# Antibody variants against a cyanobacterial monooxygenase

The target is a putative quinol monooxygenase from Cyanophyceae: MSQQSLFVFACITPKSEHFEDALSAVESIIERTRAEAGCQNFSLYQALDRSCFYLFEEWITQEALNTHYEKPYTKAIFEKYKTWLACPPEIRKMNAVKG

The starting antibody Fv, numbered sequentially along each chain: VH: QVQLPESGPRLVKPSETLSLTCSVSGETINRGIYYWTWIRQHPGKGLEWIGNIHYDGDAYYSPSLKTRLTISIDTSKNQFYLRLNSATAADTAVYYCARLPDALLIIFIENFESDVWGQGTTVTVSS VL: DIVMTQSPLSLPVTPGEPASISCRSSQSLLLWNKYNFLDWYLQKPGQSPQLLIYLASKRASGVPDRFSGSGSGTYFTLKISRVEAEDVGVYYCMQNLETPYTFGQGTKVEIK

Every structure and binding outcome here is a computational prediction, not a measurement.

## 1. Heavy Arg31Asn + Gly32Asn

What do two asparagines in CDR-H1 do?

Result: Predicted affinity is far lower than for the starting design. Heavy Arg31 normally forms a salt bridge with target Glu70, while the Gly32 backbone hydrogen-bonds to target Glu70 and Lys75. Neutral asparagine cannot keep the charge pair, but the variant has no reliable placement, so the cause stays uncertain.

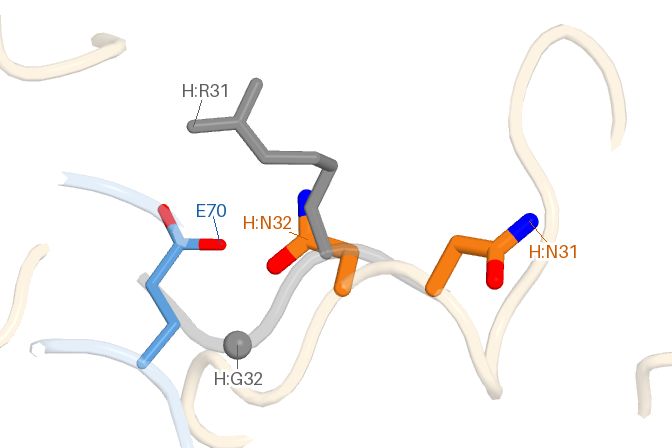
Heavy Gly32Asn + Arg31Asn near target Glu70, with old side chains gray, new ones orange and target residues blue. These views use one predicted model apiece and draw its polar contacts as dashes; the text counts only contacts that most of the models share.

## 2. Heavy His54Tyr

How does a larger ring fare in CDR-H2?

Result: Predicted affinity falls sharply. Heavy His54 rests against target Lys75. The model cannot dock the tyrosine variant with confidence, leaving no contacts to explain the loss.

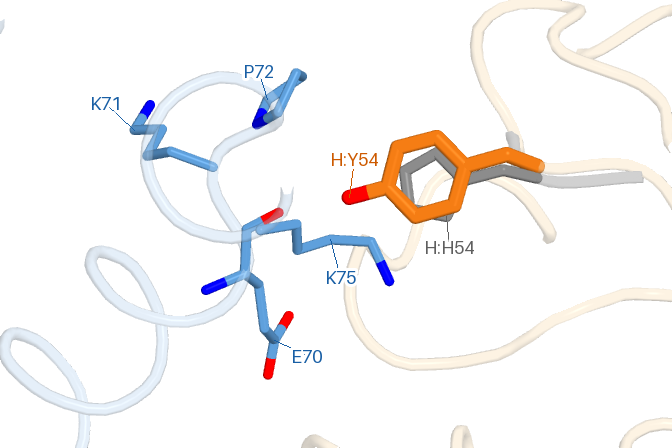
Heavy His54Tyr, overlaid on the earlier design's pose, near target Glu70, Pro72 and Lys75.

## 3. Heavy Gly32Ser + Asp102Asn + light Tyr35Phe

What follows from small changes in CDR-H1, CDR-H3 and CDR-L1?

Result: The variant has lower predicted affinity. Heavy Ser32 hydrogen-bonds to the target's Glu70 backbone but lacks glycine's bond to Lys75. Heavy Asn102 only grazes target Lys75, where aspartate made a salt bridge. Light Phe35 keeps tyrosine's contact with target Pro88, while light Trp32 loses target Ala86. This variant cannot separate the mutations' effects.

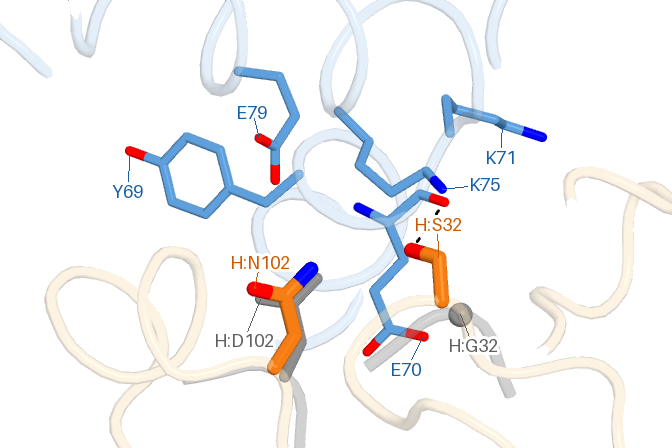
Heavy Gly32Ser + Asp102Asn near target Glu70, Lys75 and Glu79.

## 4. Heavy Leu104Glu + light Leu97Phe

What happens when leucines in CDR-H3 and CDR-L3 become an acid and an aromatic?

Result: Predicted affinity is lower. Heavy Leu104 lies across Phe78, Glu79 and Lys82 on a target helix; glutamate forms a salt bridge with Lys82 but leaves the other two. Light Phe97 retains the backbone hydrogen bond to target Lys82, and light Trp32 again loses target Ala86. The new charge pair may not repay the lost nonpolar contact.

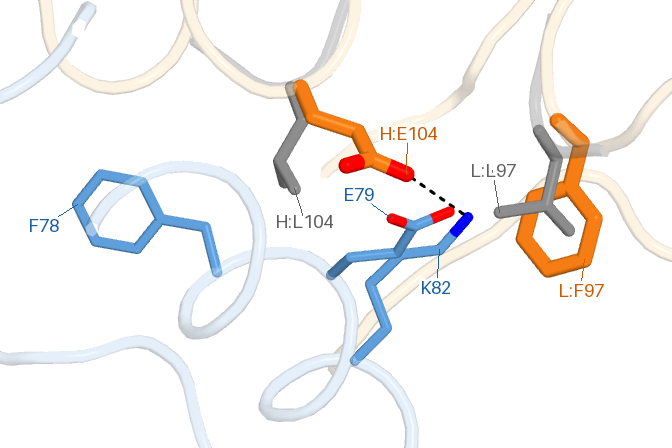
Heavy Leu104Glu + light Leu97Phe near target Phe78, Glu79 and Lys82.

## 5. Heavy Asp102Asn

What does this CDR-H3 mutation do alone?

Result: Predicted affinity is higher, and this variant becomes the running best. The salt bridge to target Lys75 gives way to faint contact with Lys75 and Glu79, and heavy Leu105 also loses Lys75. Lost contacts do not explain a gain, though removing a negative charge near target Glu79 may ease repulsion. The loss in variant 3 probably involves its other mutations.

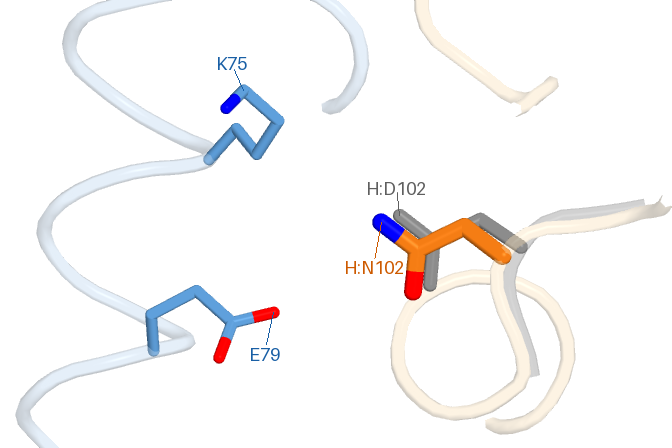
Heavy Asp102Asn near target Lys75 and Glu79.

## 6. Heavy Asp56Glu + Ile109Val

How does a longer CDR-H2 acid combine with a shorter CDR-H3 side chain?

Result: Predicted affinity drops far below the running best. Heavy Glu56 trades aspartate's contact with target Pro72 for a salt bridge to Lys71. Heavy Val109, like isoleucine, meets target Asn66 and Tyr69. Elsewhere, heavy Arg31, Leu104 and Phe108 lose target Glu70, Glu79 and Tyr69 respectively, suggesting a wider shift in fit.

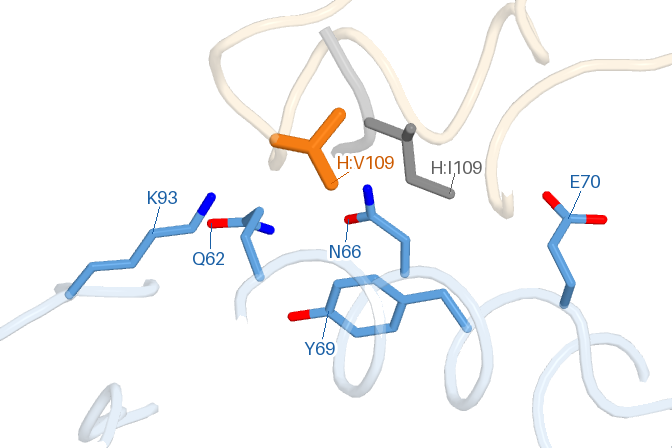
Heavy Ile109Val near target Asn66, Tyr69 and Glu70.

## 7. Heavy Asp56Thr + Leu104Ile

What do beta-branched side chains do in CDR-H2 and CDR-H3?

Result: The pair gives much lower predicted affinity. Heavy Thr56 stays against target Pro72, but Ile104 keeps only target Lys82, giving up Phe78 and Glu79. Heavy Tyr35 gains a hydrogen bond to target Lys75, while light Trp32 loses its bond and contact with target Tyr81. Leucine's shape may matter here as well as its hydrophobicity.

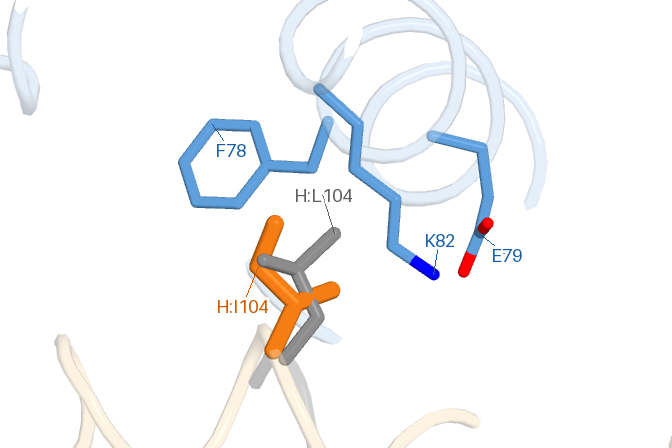
Heavy Leu104Ile near target Phe78, Glu79 and Lys82.

## 8. Heavy Leu105Ile + Phe108Pro + light Leu31Gly

What comes of reshaping hydrophobic positions in CDR-H3 and CDR-L1?

Result: Predicted affinity is far lower, with no dependable pose. In the running best, heavy Leu105 touches target Phe78, light Leu31 touches target Lys82, and heavy Phe108 nestles among target Tyr69, Phe78, Pro89 and Ile91. Proline and glycine plausibly remove useful nonpolar surface and alter the loops.

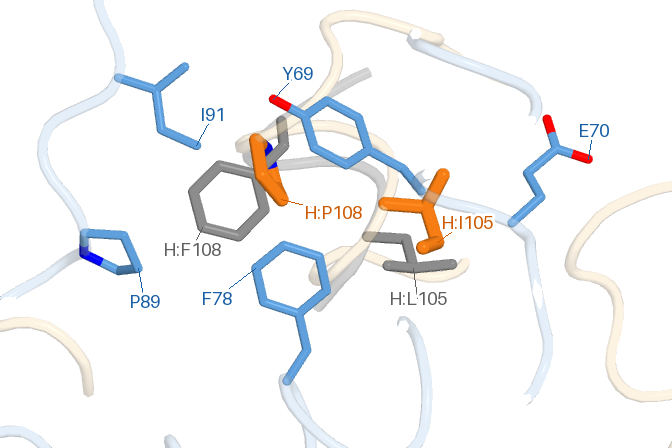
Heavy Phe108Pro + Leu105Ile, overlaid on the earlier design's pose, near target Tyr69, Phe78, Pro89 and Ile91.

## 9. Heavy His54Gln + Tyr55Arg + Phe108Met

How do flexible side chains compare with rings in CDR-H2 and CDR-H3?

Result: Predicted affinity decreases greatly. Heavy Gln54 hydrogen-bonds to target Lys75, which histidine simply touched. Heavy Arg55 bridges to target Glu63 and Glu70 and hydrogen-bonds to Thr67, where tyrosine made little contact. However, heavy Arg31 loses its Glu70 salt bridge, perhaps through competition, and Met108 lacks phenylalanine's contact with target Tyr69.

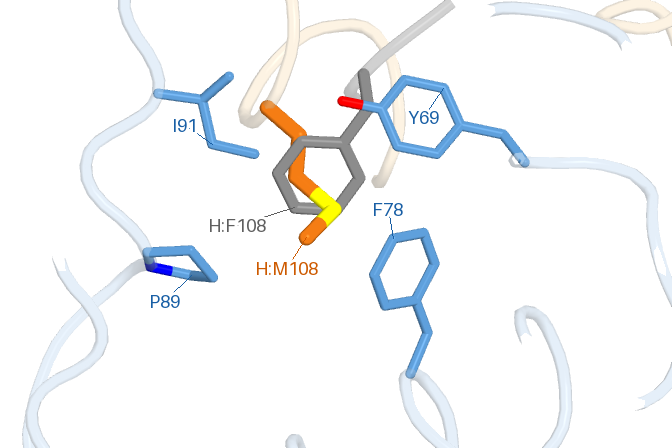
Heavy Phe108Met near target Tyr69, Phe78, Pro89 and Ile91.

## 10. Heavy Tyr55His + Leu105Val + light Lys34Arg

What is the effect of related residues in CDR-H2, CDR-H3 and CDR-L1?

Result: Here predicted affinity is much lower, and the binding position is unresolved. Beforehand, heavy Tyr55 skims target Glu70 and Pro72, heavy Leu105 meets target Phe78, and light Lys34 meets target Pro88. Valine may be too short to reach Phe78, but that is untested alone.

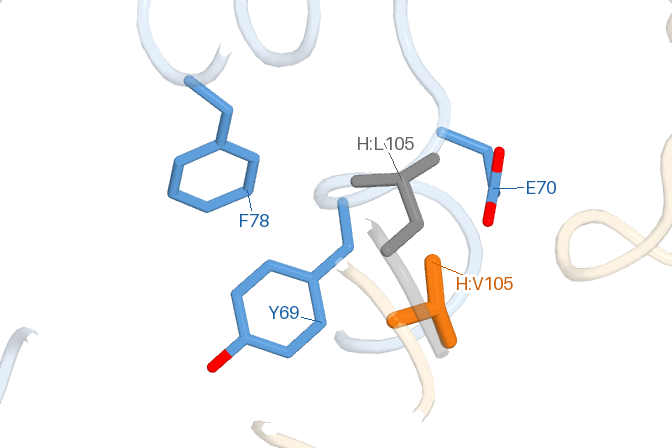
Heavy Leu105Val near target Tyr69, Glu70 and Phe78.

## 11. Heavy His54Tyr + Ile109Val

How do these earlier mutations behave together, with heavy Asn102 in place?

Result: Predicted affinity rises, making this the running best. Heavy Tyr54 keeps histidine's contact with target Lys75, reaches Pro72 and hydrogen-bonds to the Glu70 backbone. Heavy Val109 preserves contact with target Asn66 and Tyr69. Heavy Tyr35 and Tyr55 gain hydrogen bonds to target Lys75 and the Glu70 backbone respectively. Given variant 2, the effect of heavy Tyr54 appears to depend on the surrounding sequence.

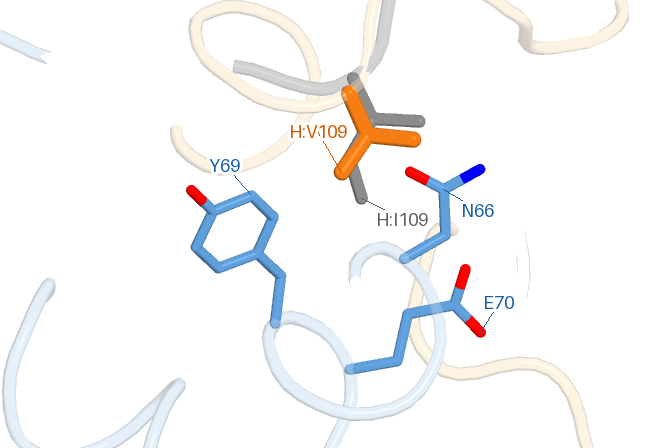
Heavy Ile109Val near target Asn66, Tyr69 and Glu70.

## 12. Heavy Asn102Gln + light Leu31Ile + Leu97Tyr

What does a longer CDR-H3 amide do alongside changes in CDR-L1 and CDR-L3?

Result: Predicted affinity is lower. Heavy Gln102 hydrogen-bonds to target Glu79, whereas asparagine only brushed Lys75. Light Ile31 and Tyr97 preserve the leucines' respective contact and backbone bond with target Lys82, and light Trp32 adds a bond to that residue's backbone. These contacts do not account for the decline.

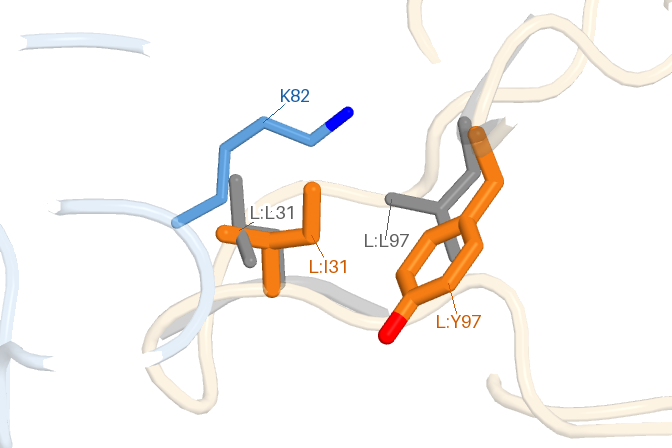
Light Leu97Tyr + Leu31Ile near target Lys82.

## 13. Heavy Asp56Gly

What happens without a side chain at this CDR-H2 position?

Result: A large fall in predicted affinity follows, and no trustworthy pose emerges. Heavy Asp56 leans on target Pro72. Glycine may both remove that support and loosen the loop.

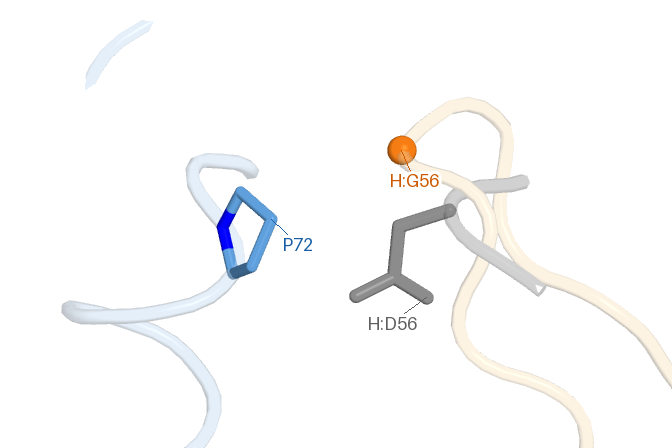
Heavy Asp56Gly near target Pro72.

## 14. Heavy Ile33Val + Leu104Glu + Leu105Phe

How does a smaller CDR-H1 residue fare with an acid and a ring in CDR-H3?

Result: The variant's predicted affinity is far lower, and its placement is uncertain. In the running best, heavy Ile33 contacts target Glu70, and both leucines contact target Phe78. As in variant 4, glutamate may suit this nonpolar spot poorly, though the other mutations could contribute.

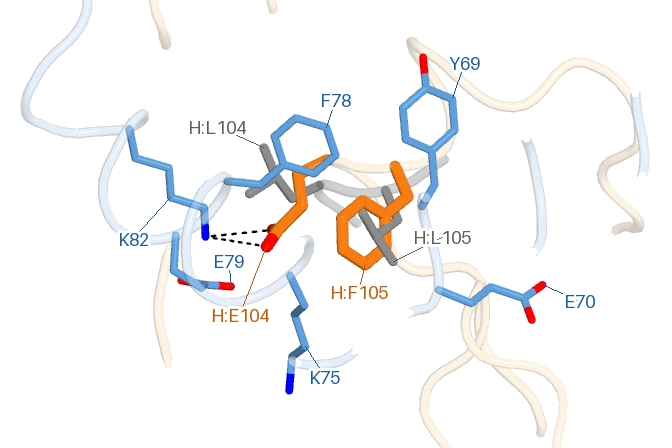
Heavy Leu104Glu + Leu105Phe near target Phe78, Glu79 and Lys82.

## 15. Heavy Tyr35Ile + Asp56Glu + Ile107Leu

What does one mutation in each heavy CDR do?

Result: Predicted affinity is higher, so this variant takes over as the running best. Heavy Ile35 gives up tyrosine's hydrogen bond to target Lys75, while Glu56 forms a salt bridge with that lysine and keeps Pro72. Heavy position 107 has no lasting target contact before or after. Heavy Gly32 and Leu105 regain target Lys75 and Val109 reaches Glu70, although Tyr54 and Tyr55 lose their Glu70 backbone bonds. Removing heavy Tyr35 may let Glu56 pair with target Lys75 rather than Lys71, its partner in variant 6, but no mutation is isolated.

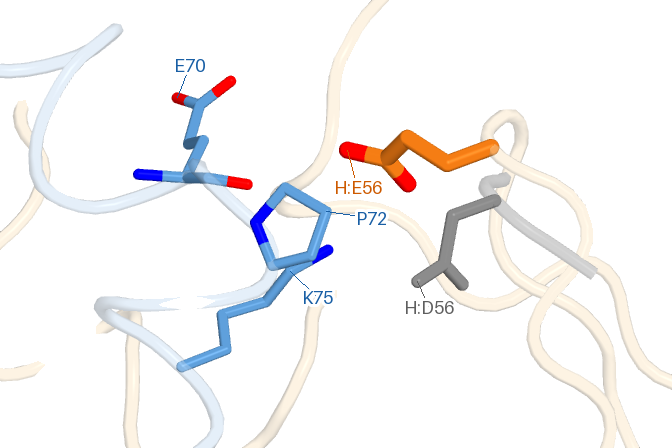
Heavy Asp56Glu near target Glu70, Pro72 and Lys75.

## 16. Heavy Ala103Gly + light Trp32Phe + Lys34Arg

What does a CDR-H3 glycine do with a smaller ring and a different base in CDR-L1?

Result: Predicted affinity ends up much lower. Light Trp32 spreads across target Tyr81, Lys82 and the loop from Leu85 to Pro89, and hydrogen-bonds to the Tyr81 backbone. Phenylalanine, lacking the indole NH, loses that bond and also Pro89. Light Arg34 has less contact with target Pro88 than lysine does. Heavy position 103 has no stable target contact either way, so the light-chain losses are the likelier explanation.

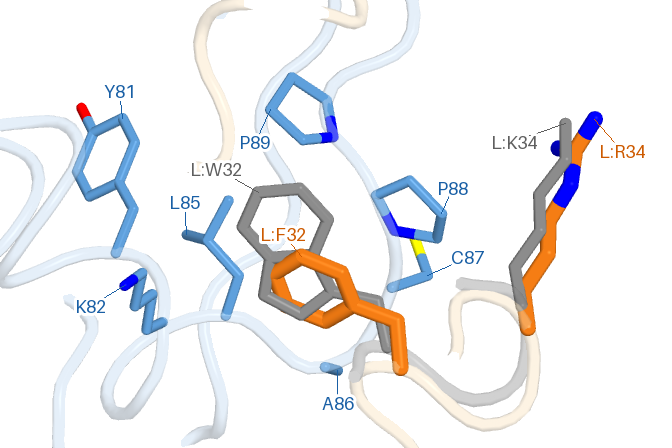
Light Trp32Phe + Lys34Arg near target Tyr81, Lys82, Pro88 and Pro89.

## 17. Heavy Ile33Phe + Glu56Arg + Phe108Leu

What follows from a CDR-H1 ring, a CDR-H2 charge reversal and a CDR-H3 leucine?

Result: Predicted affinity is far lower, without a credible docked structure. Arginine at heavy 56 could repel target Lys75, glutamate's partner. Leucine may underfill heavy Phe108's site beside target Tyr69 and Phe78, and Phe33 may crowd target Glu70, which isoleucine touches. None of these explanations is confirmed.

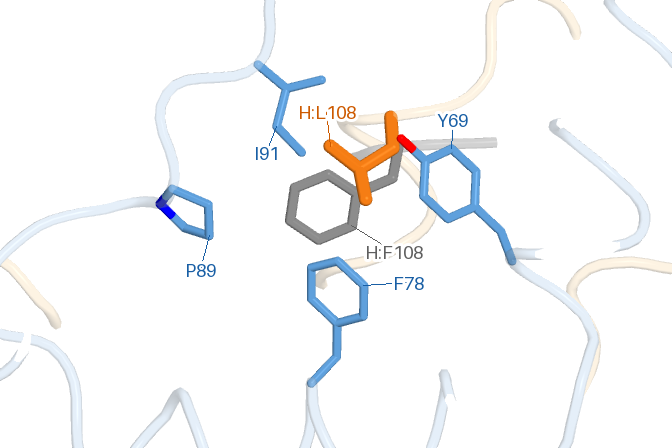
Heavy Phe108Leu near target Tyr69, Phe78, Pro89 and Ile91.

## The overall best

Variant 15 is the best design, carrying heavy Tyr35Ile + His54Tyr + Asp56Glu + Asp102Asn + Ile107Leu + Ile109Val and the original light chain. Its predicted affinity is far higher than the starting design's, and its interface is modelled with confidence.

Its sequence: VH: QVQLPESGPRLVKPSETLSLTCSVSGETINRGIYIWTWIRQHPGKGLEWIGNIYYEGDAYYSPSLKTRLTISIDTSKNQFYLRLNSATAADTAVYYCARLPNALLILFVENFESDVWGQGTTVTVSS VL: DIVMTQSPLSLPVTPGEPASISCRSSQSLLLWNKYNFLDWYLQKPGQSPQLLIYLASKRASGVPDRFSGSGSGTYFTLKISRVEAEDVGVYYCMQNLETPYTFGQGTKVEIK

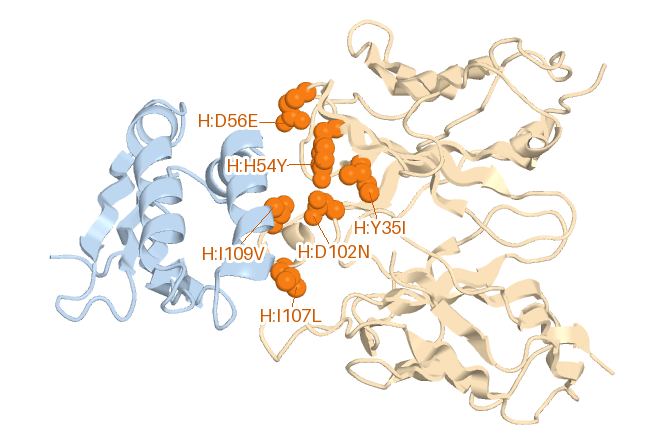
The whole final complex, with the target pale blue, the binder pale orange and side chains that differ from the start as orange spheres.

## What this target wants

The predictions favor nonpolar cover for target Tyr69, Phe78, Pro89 and Ile91, supplied by phenylalanine at heavy 108, with leucines at heavy 104 and 105 sharing Phe78. They also favor tryptophan at light 32 for the target's Tyr81 backbone and adjoining loop, with light Lys34 and Tyr35 at Pro88. Every variant replacing these residues does worse, although always with other mutations present.

Along the target's helical surface, the favored design pairs heavy Arg31 with target Glu70 and heavy Glu56 with target Lys75, supported by heavy Gly32, Ile33 and Tyr54. Heavy Val109 covers target Asn66 and Tyr69, heavy Glu110 bridges to target Lys93, and light Leu31 and Leu97 meet target Lys82. At heavy 102, neutral asparagine is preferred to aspartate.

The predictions argue against glycine at heavy 56 and, less directly, against arginine there or trading nonpolar contact for extra polar bonds. They favor judging mutations in context, since heavy Tyr54, Glu56 and Val109 each appear in both a much poorer variant and the best one.